The starting design is an antibody Fv that sits across the strands and neighboring loops of the PRC barrel domain of RimM, a ribosome maturation factor from Mycobacterium marinum. Every structure and binding outcome here is computed, not measured.

Target: EPDTYYDHQLEGLRVRTTAGQDVGVVAEVLHTGAGELLAVKCDSGEVLVPFVGAIVTSVSLDDRILEIDPPDGL

Starting design: VH: EVQLVQSGAEVKKPGESLKISCKGSGYTFTDYFIGWVRQMPGKGLEWMGIINPYSSWTRYSPSFQGQVTISADKSITTAYLQWSSLKASDTAMYYCARIVFTNFNYKPDLWGQGTLVTVSS VL: DIVMTQTPLSSPVTLGQPASISCRSSQSLDFLGLTARLSWLQQRPGQPPRLLIYEVSKRASGVPDRFSGSGAGTDFTLKISRVEAEDVGVYYCMQSGYLPLTFGGGTKVEIK

Predicted complex (target, then binder):
């Protein structure tokens, strides 16, 4: 859940999809009126990932990995 | 009505400072990014940067980093673009745009009317 | 930064005839199986830009169905099936997925 982590715990996590596809590294947590976004630094630039249960499927602080499953066709 | 209204045209001399504004109304200002776009006379569009008005989180395009300041005052639903020392090459039309971020996509779905800035000796 | 290249620079078209504008990105705009993050803007003479197409092919509110977008990866196309006088202006592609956002150089559509 987004509210169970401090920003510094999320910064530096490697982001990949549930299928194993590498996305990038969390550089920053952006707080908005509607919730949090993760700024993920990748080779092509910076992409924002909503930090919500529908997209972020797991967070492992021990493995330093954050997994996402972006919804098709939403 | 949902709109972005920009401050009026400016005629300035090199070396002067300037702050132009973009006021949003008719929607929840802090739910959307605001972006700034430059259009030099007779030229195309260039992204300058974006701001999240809720937290003042900003990102600049590299050629504008250190050249301008983007800011916002959410209490009056206004974003700003600011120069500390204008150059003649800053002569351009400047647009603000509301940017919706959904489906990993930035969508500039609402535009201000533009602010013409003329910098000449 | 992702470079966006548009062709042609100018597209003079007879009223009622189709127009086609090409846009190429320096890197793939595909992301995680999602529709590529490519948008088209229209700027009529003397007016601010207007969002025309987002997510390659989705028309923004109020955009007539004579405008269509297609493409994937690095190659994208905007088509106007039957050009009307009100379609005169400059069309810009924009990669809309990575910061910093970047525009193509623009294509002027004009009536000949």
């Amino acid at each position: 859940e987004p509210d169970t982590y401090y920003d510094h715990q999320l910064e530096g996590l490697r982001v990949r999809t549930t299928a194993g596809q590498d996305v990038g590294v969390v550089a920053e947590v952006l707080h908005t009126g509607a919730g949090e976004l993760l700024a993920v630094k990748c080779d092509s630039g910076e992409v924002l990932v909503p930090f919500v249960g529908a997209i972020v499927t797991s967070v492992s602080l021990d493995d330093r990995i954050l997994e996402i499953d972006p919804p098709d066709g939403l | 009505e949902v709109q972005l209204v920009q401050s009026g045209a400016e005629v300035k001399k090199p070396g002067e400072s300037l702050k132009i504004s973009c006021k949003g109304s008719g929607y929840t200002f802090t739910d959307y990014f605001i972006g700034w776009v430059r259009q030099m006379p007779g030229k195309g569009l260039e992204w300058m940067g974006i701001i999240n008005p809720y937290s003042s989180w900003t990102r600049y395009s590299p050629s504008f980093q250190g050249q301008v300041t983007i800011s916002a005052d959410k209490s009056i639903t206004t974003a700003y673009l600011q120069w500390s020392s204008l150059k003649a090459s800053d002569t351009a039309m400047y647009y603000c745009a509301r940017i919706v971020f959904t489906n990993f996509n930035y969508k500039p779905d609402l535009w201000g009317q533009g602010t013409l800035v003329t910098v000449s000796s | 930064d992702i470079v966006m290249t548009q062709t042609p620079l100018s597209s003079p078209v007879t009223l009622g005839q189709p127009a086609s504008i090409s846009c190429r990105s320096s890197q793939s705009l595909d992301f995680l199986g999602l529709t590529a993050r490519l948008s088209w803007l229209q700027q009529r003479p003397g007016q601010p830009p207007r969002l025309l197409i987002y997510e390659v092919s989705k028309r923004a509110s109020g955009v007539p169905d004579r405008f269509s977008g297609s493409g994937a990866g690095t190659d994208f196309t905007l088509k106007i099936s039957r050009v009307e006088a009100e379609d005169v202006g400059v069309y810009y592609c924009m990669q809309s997925g990575y910061l910093p956002l970047t525009f193509g150089g623009g294509t002027k559509v004009e009536i000949k």

Antibody residues carry HC or LC for heavy or light chain and are numbered sequentially along each chain; unprefixed residues belong to the target. Heavy-chain aromatics gather around L30 and L48, while HC R59 forms salt bridges with E28 and E46. The light chain covers V23 and V47, and LC L99 makes a backbone-to-backbone hydrogen bond with E46. Each mutant is compared with the parent sequence, meaning the best design so far.

The first mutant is HC F101I + LC L32D. The CDR-H3 phenylalanine rests on L37 and L48, and the CDR-L1 leucine on T17, Q21, V23 and P70. Predicted binding is about the same, so the parent stays. Isoleucine keeps the ring's partners, while aspartate gives up V23 and P70, suggesting some tolerance at both sites.

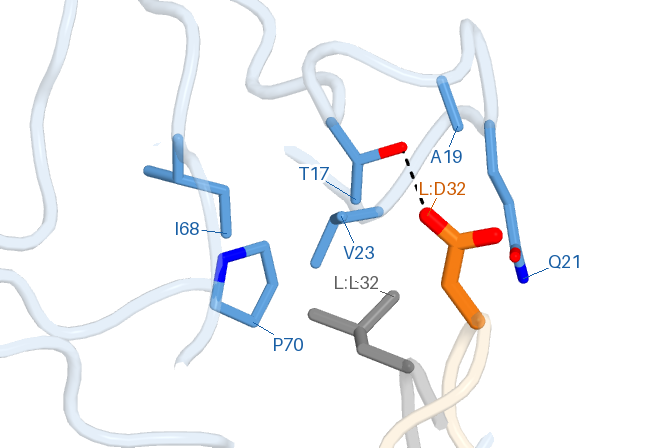
LC L32D is shown near T17, Q21, V23 and P70, with the old side chain gray, the new one orange and target residues blue. Dashes in these pictures mark polar contacts in a single prediction; the text counts only contacts that most of the models share.

HC F33H + LC L32Q changes the same leucine along with a CDR-H1 ring that lies against L30 and L48. This mutant is expected to be a weaker binder and is dropped. Histidine only grazes L37 and L48, glutamine keeps just T17, and HC N52 loses its hydrogen bond to the H31 backbone. Reduced hydrophobic packing is a plausible cause, though neither substitution is tested alone.

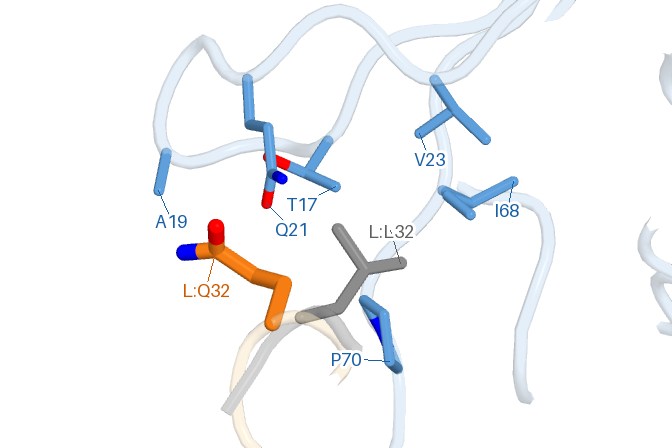
LC L32Q is shown with T17, Q21, V23 and P70.

In LC G33N + LC Y98A, the CDR-L1 glycine brushes D72 and the CDR-L3 tyrosine covers C42, S44 and G45. The modelled interaction holds about steady, and neither substitution is kept. Asparagine still only skims D72, alanine retains G45, and LC Q27 loses its hydrogen bond to S44. The large ring appears dispensable.

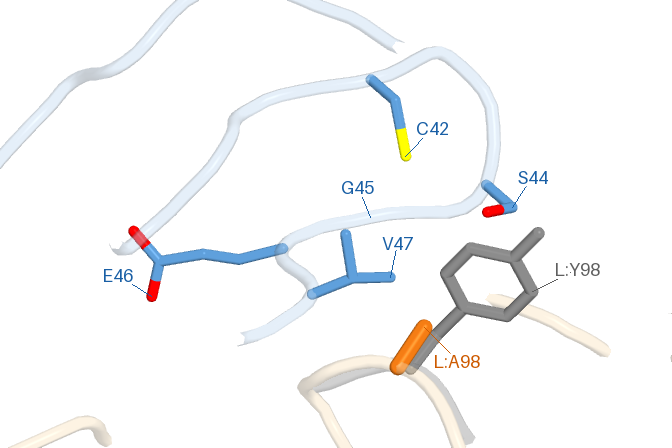
LC Y98A appears beside C42, S44 and G45.

HC I99T alters a CDR-H3 residue with no consistent target contact. Predicted binding hardly moves, leaving the parent in place. Threonine does not engage the target either, which probably explains the indifference.

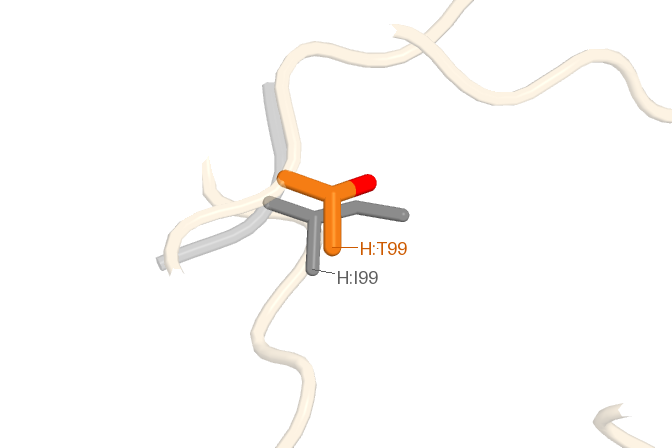
HC I99T has no target residue close enough to draw.

LC L32H replaces the leucine on T17, Q21, V23 and P70 by itself. There is no clear predicted gain or loss, and leucine stays. Histidine keeps T17 and V23, loses P70 and hydrogen-bonds to Q21, perhaps trading some packing for a polar contact.

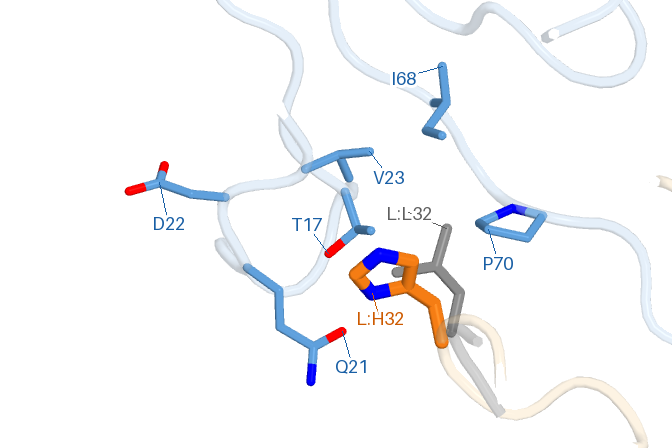
LC L32H is drawn with T17, Q21, V23 and P70.

LC G97L adds a side chain in CDR-L3, where glycine scarcely reaches E46 and V47. The result is a large predicted gain, and this becomes the parent sequence. Leucine settles against V47, although LC Y98 loses contact with C42. The likely reason is that a branched hydrophobic side chain fills space glycine leaves empty and shields the valine from water.

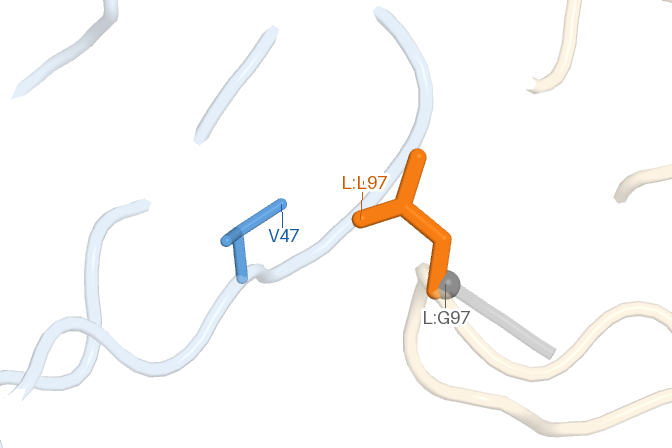
LC G97L is shown next to V47.

HC R59K + HC F101I changes the CDR-H2 arginine paired with E28 and E46, plus the ring on L37 and L48. Expected binding is similar, so the parent stands. Lysine bridges only to E46, and isoleucine again keeps both leucines. Other contacts shift, with HC T102 reaching L74 and HC F33 leaving L30, so gains may offset losses.

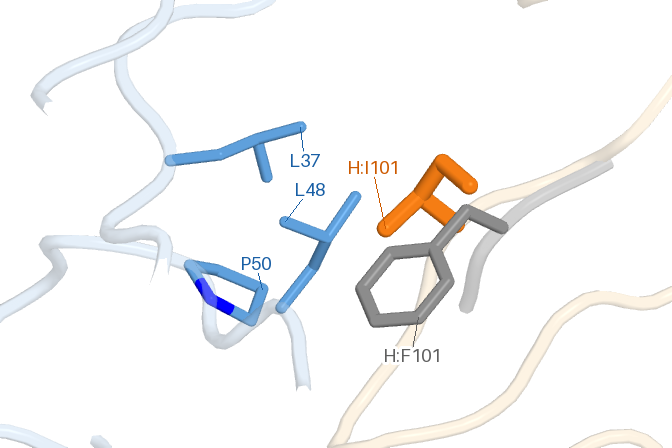
HC F101I appears with L37, L48 and P50.

HC Y54K replaces a CDR-H2 tyrosine lying along H31, T32 and G33. The modelled interaction is essentially unchanged, and the substitution is set aside. Lysine touches only T32, which suggests that broad coverage of this loop adds little.

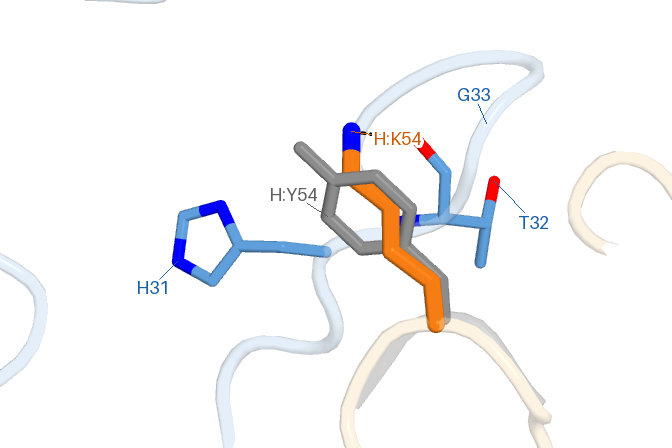
HC Y54K is drawn beside H31, T32 and G33.

LC Y98F removes the hydroxyl from a ring that now contacts S44, G45 and V47. The mutant is predicted to bind about as tightly as its parent and is not kept. Phenylalanine holds those contacts and adds C42, so the hydroxyl seems unimportant.

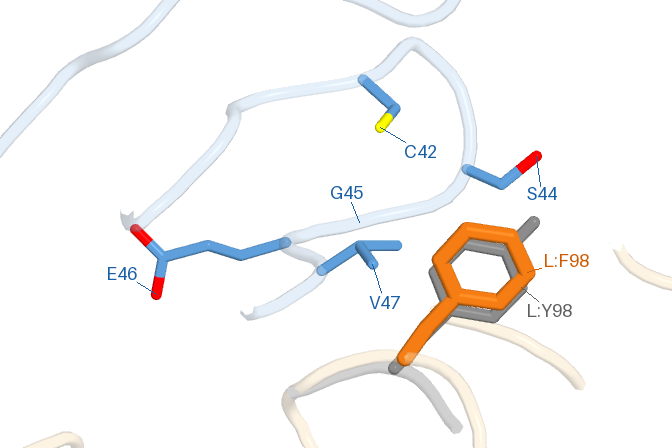
LC Y98F is shown with C42, S44, G45 and V47.

LC Y98I swaps that same ring on S44, G45 and V47 for a branched side chain. Predicted binding stays level, and tyrosine remains. Isoleucine meets G45 and E46 while several CDR-L1 contacts rearrange, consistent with a position that accepts varied shapes.

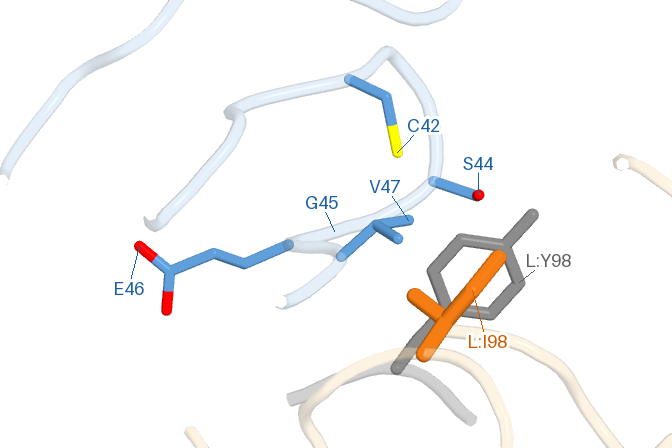
LC Y98I appears alongside S44, G45, E46 and V47.

LC F31Y adds a hydroxyl to the CDR-L1 ring resting on V23 and V47. This is predicted to weaken binding, so phenylalanine stays. Tyrosine keeps V47 but loses V23. A patch formed by valines probably has little room for a polar group and little hydrogen bonding to offer it.

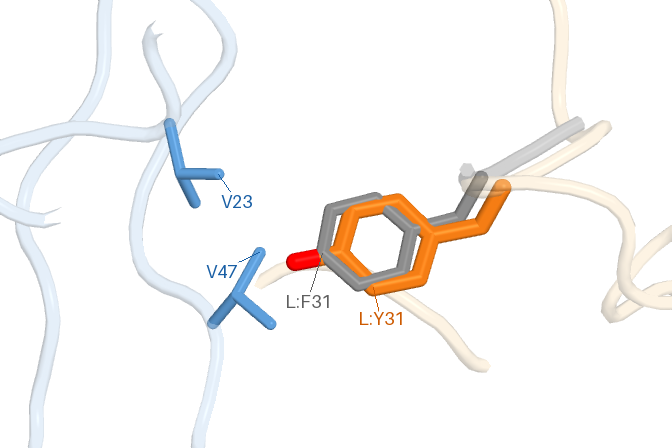
LC F31Y is drawn with V23 and V47.

HC Y54F takes the hydroxyl off the tyrosine along H31, T32 and G33. Modelled binding is much the same, and the parent is retained. Phenylalanine preserves these contacts, suggesting that the ring alone can supply them.

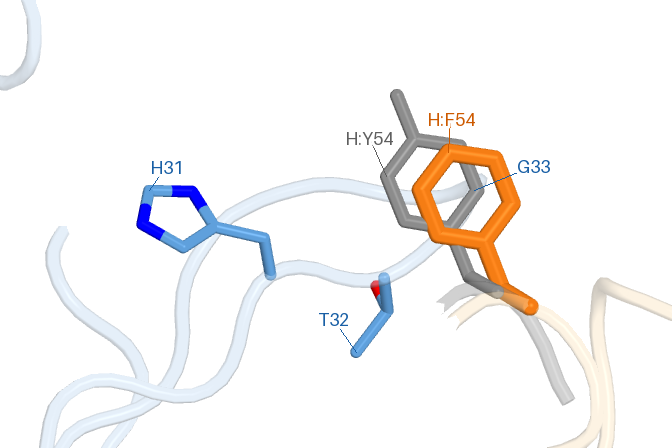
HC Y54F is shown near H31, T32 and G33.

HC Y54R puts a long, charged side chain in place of that tyrosine on H31, T32 and G33. No appreciable change in binding is predicted, so it is not carried forward. Arginine reaches T32 and G33 but not H31. Like the lysine mutant, it points to a permissive position.

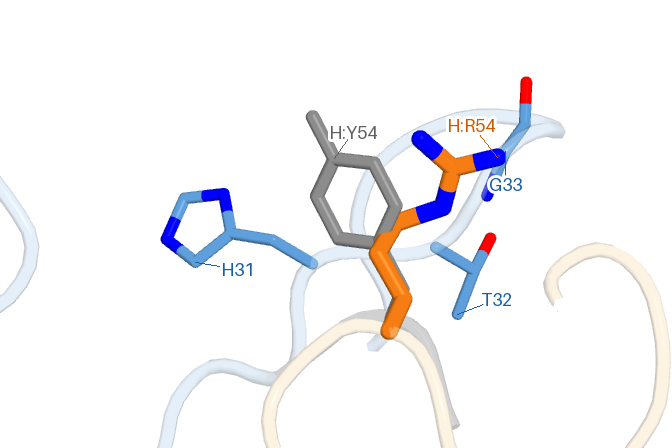
HC Y54R appears with H31, T32 and G33.

HC N52D changes a CDR-H2 asparagine that leans on L30 and hydrogen-bonds to the H31 backbone. The modelled interaction gets stronger, making this the new parent sequence. Aspartate gives up both contacts and lies against T32, while HC F104 picks up V47. The loops may seat better, but the contacts do not clearly explain the gain.

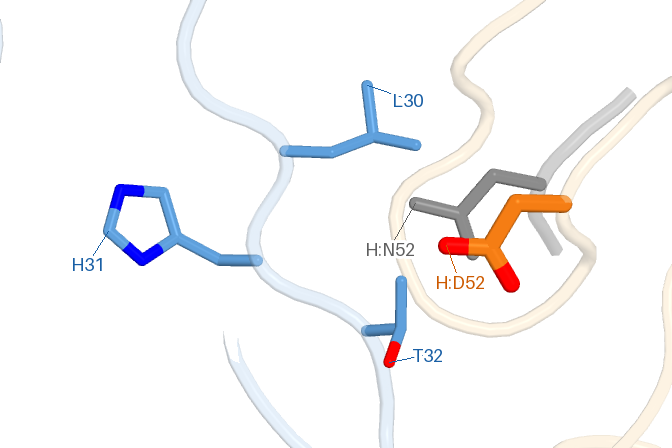
HC N52D is drawn beside L30, H31 and T32.

HC R59N + HC N103Y replaces the arginine bridging E28 and E46 and a CDR-H3 asparagine at the fringe of L74. The pair is predicted to be roughly neutral for binding and is not adopted. HC N59 hydrogen-bonds to E46, HC Y103 spreads over P50, I55 and L74, and LC L97 loses V47. New packing may compensate for the lost contacts, but the effects cannot be separated.

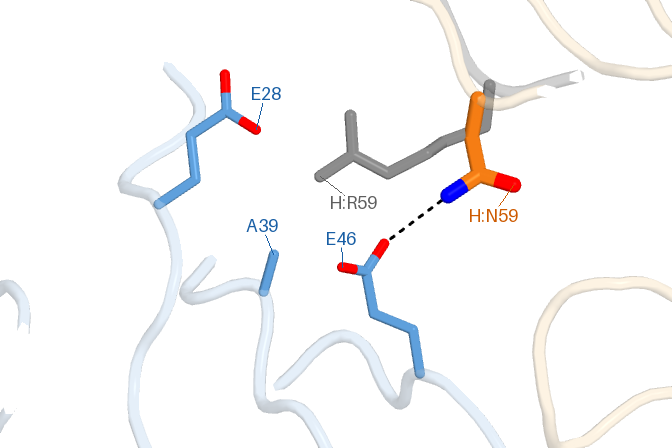
HC R59N is shown with E28, A39 and E46.

HC D52H + HC Y106F changes the aspartate against T32 and a CDR-H3 tyrosine on L48. This mutant is predicted to bind more tightly and becomes the parent. Histidine touches both L30 and T32, while phenylalanine stays on L48. Wider reach at HC 52 or a less polar ring beside the leucine could each help, and neither can be credited alone.

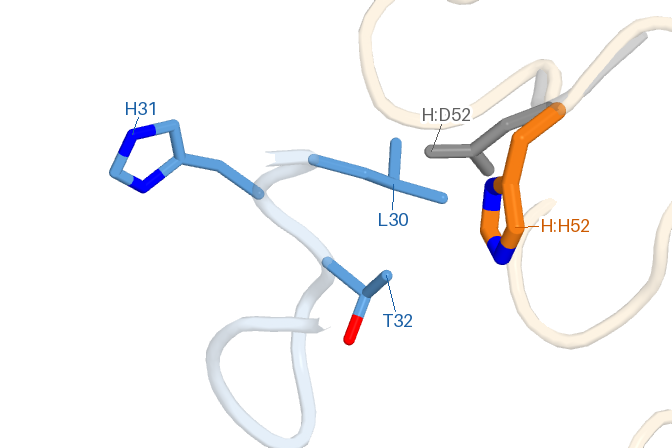
HC D52H appears near L30, H31 and T32.

The best design overall is HC N52H + HC Y106F + LC G97L relative to the start. Its interface is confidently modelled, and it is expected to be a much stronger binder than the starting design.

Final design: VH: EVQLVQSGAEVKKPGESLKISCKGSGYTFTDYFIGWVRQMPGKGLEWMGIIHPYSSWTRYSPSFQGQVTISADKSITTAYLQWSSLKASDTAMYYCARIVFTNFNFKPDLWGQGTLVTVSS VL: DIVMTQTPLSSPVTLGQPASISCRSSQSLDFLGLTARLSWLQQRPGQPPRLLIYEVSKRASGVPDRFSGSGAGTDFTLKISRVEAEDVGVYYCMQSLYLPLTFGGGTKVEIK

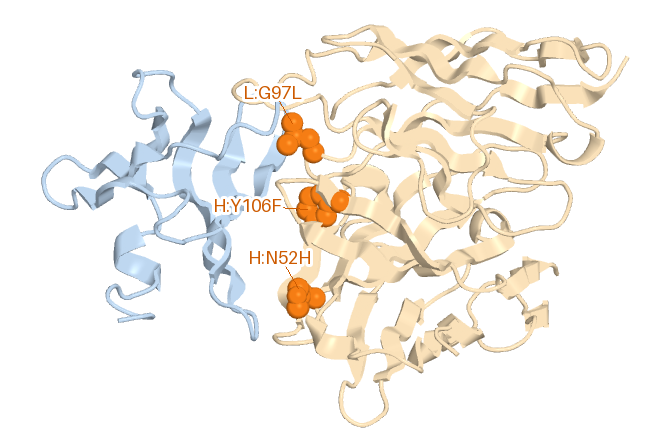
The final complex shows the target in pale blue and the binder in pale orange, with side chains that differ from the start as orange spheres.

For this target, the predictions favor hydrophobic cover over V47 and L48. The clearest preferences are leucine over glycine at LC 97 and phenylalanine over tyrosine at LC 31, both against V47. HC F33, HC W57, HC F101 and HC F106 surround L48, with isoleucine apparently tolerated at HC 101. HC F104 extends the cover toward P50 and I55, though it and HC W57 are never varied. At HC 52, the favored designs place aspartate or histidine against T32, so negative charge does not seem essential. Every residue tried at HC 59 supplies a polar partner for E46, which also pairs with the LC L99 backbone.

HC 54, LC 98 and, more tentatively, LC 32 leave room for variety. The predictions argue against adding a hydroxyl at LC 31 or making HC 33 and LC 32 polar together.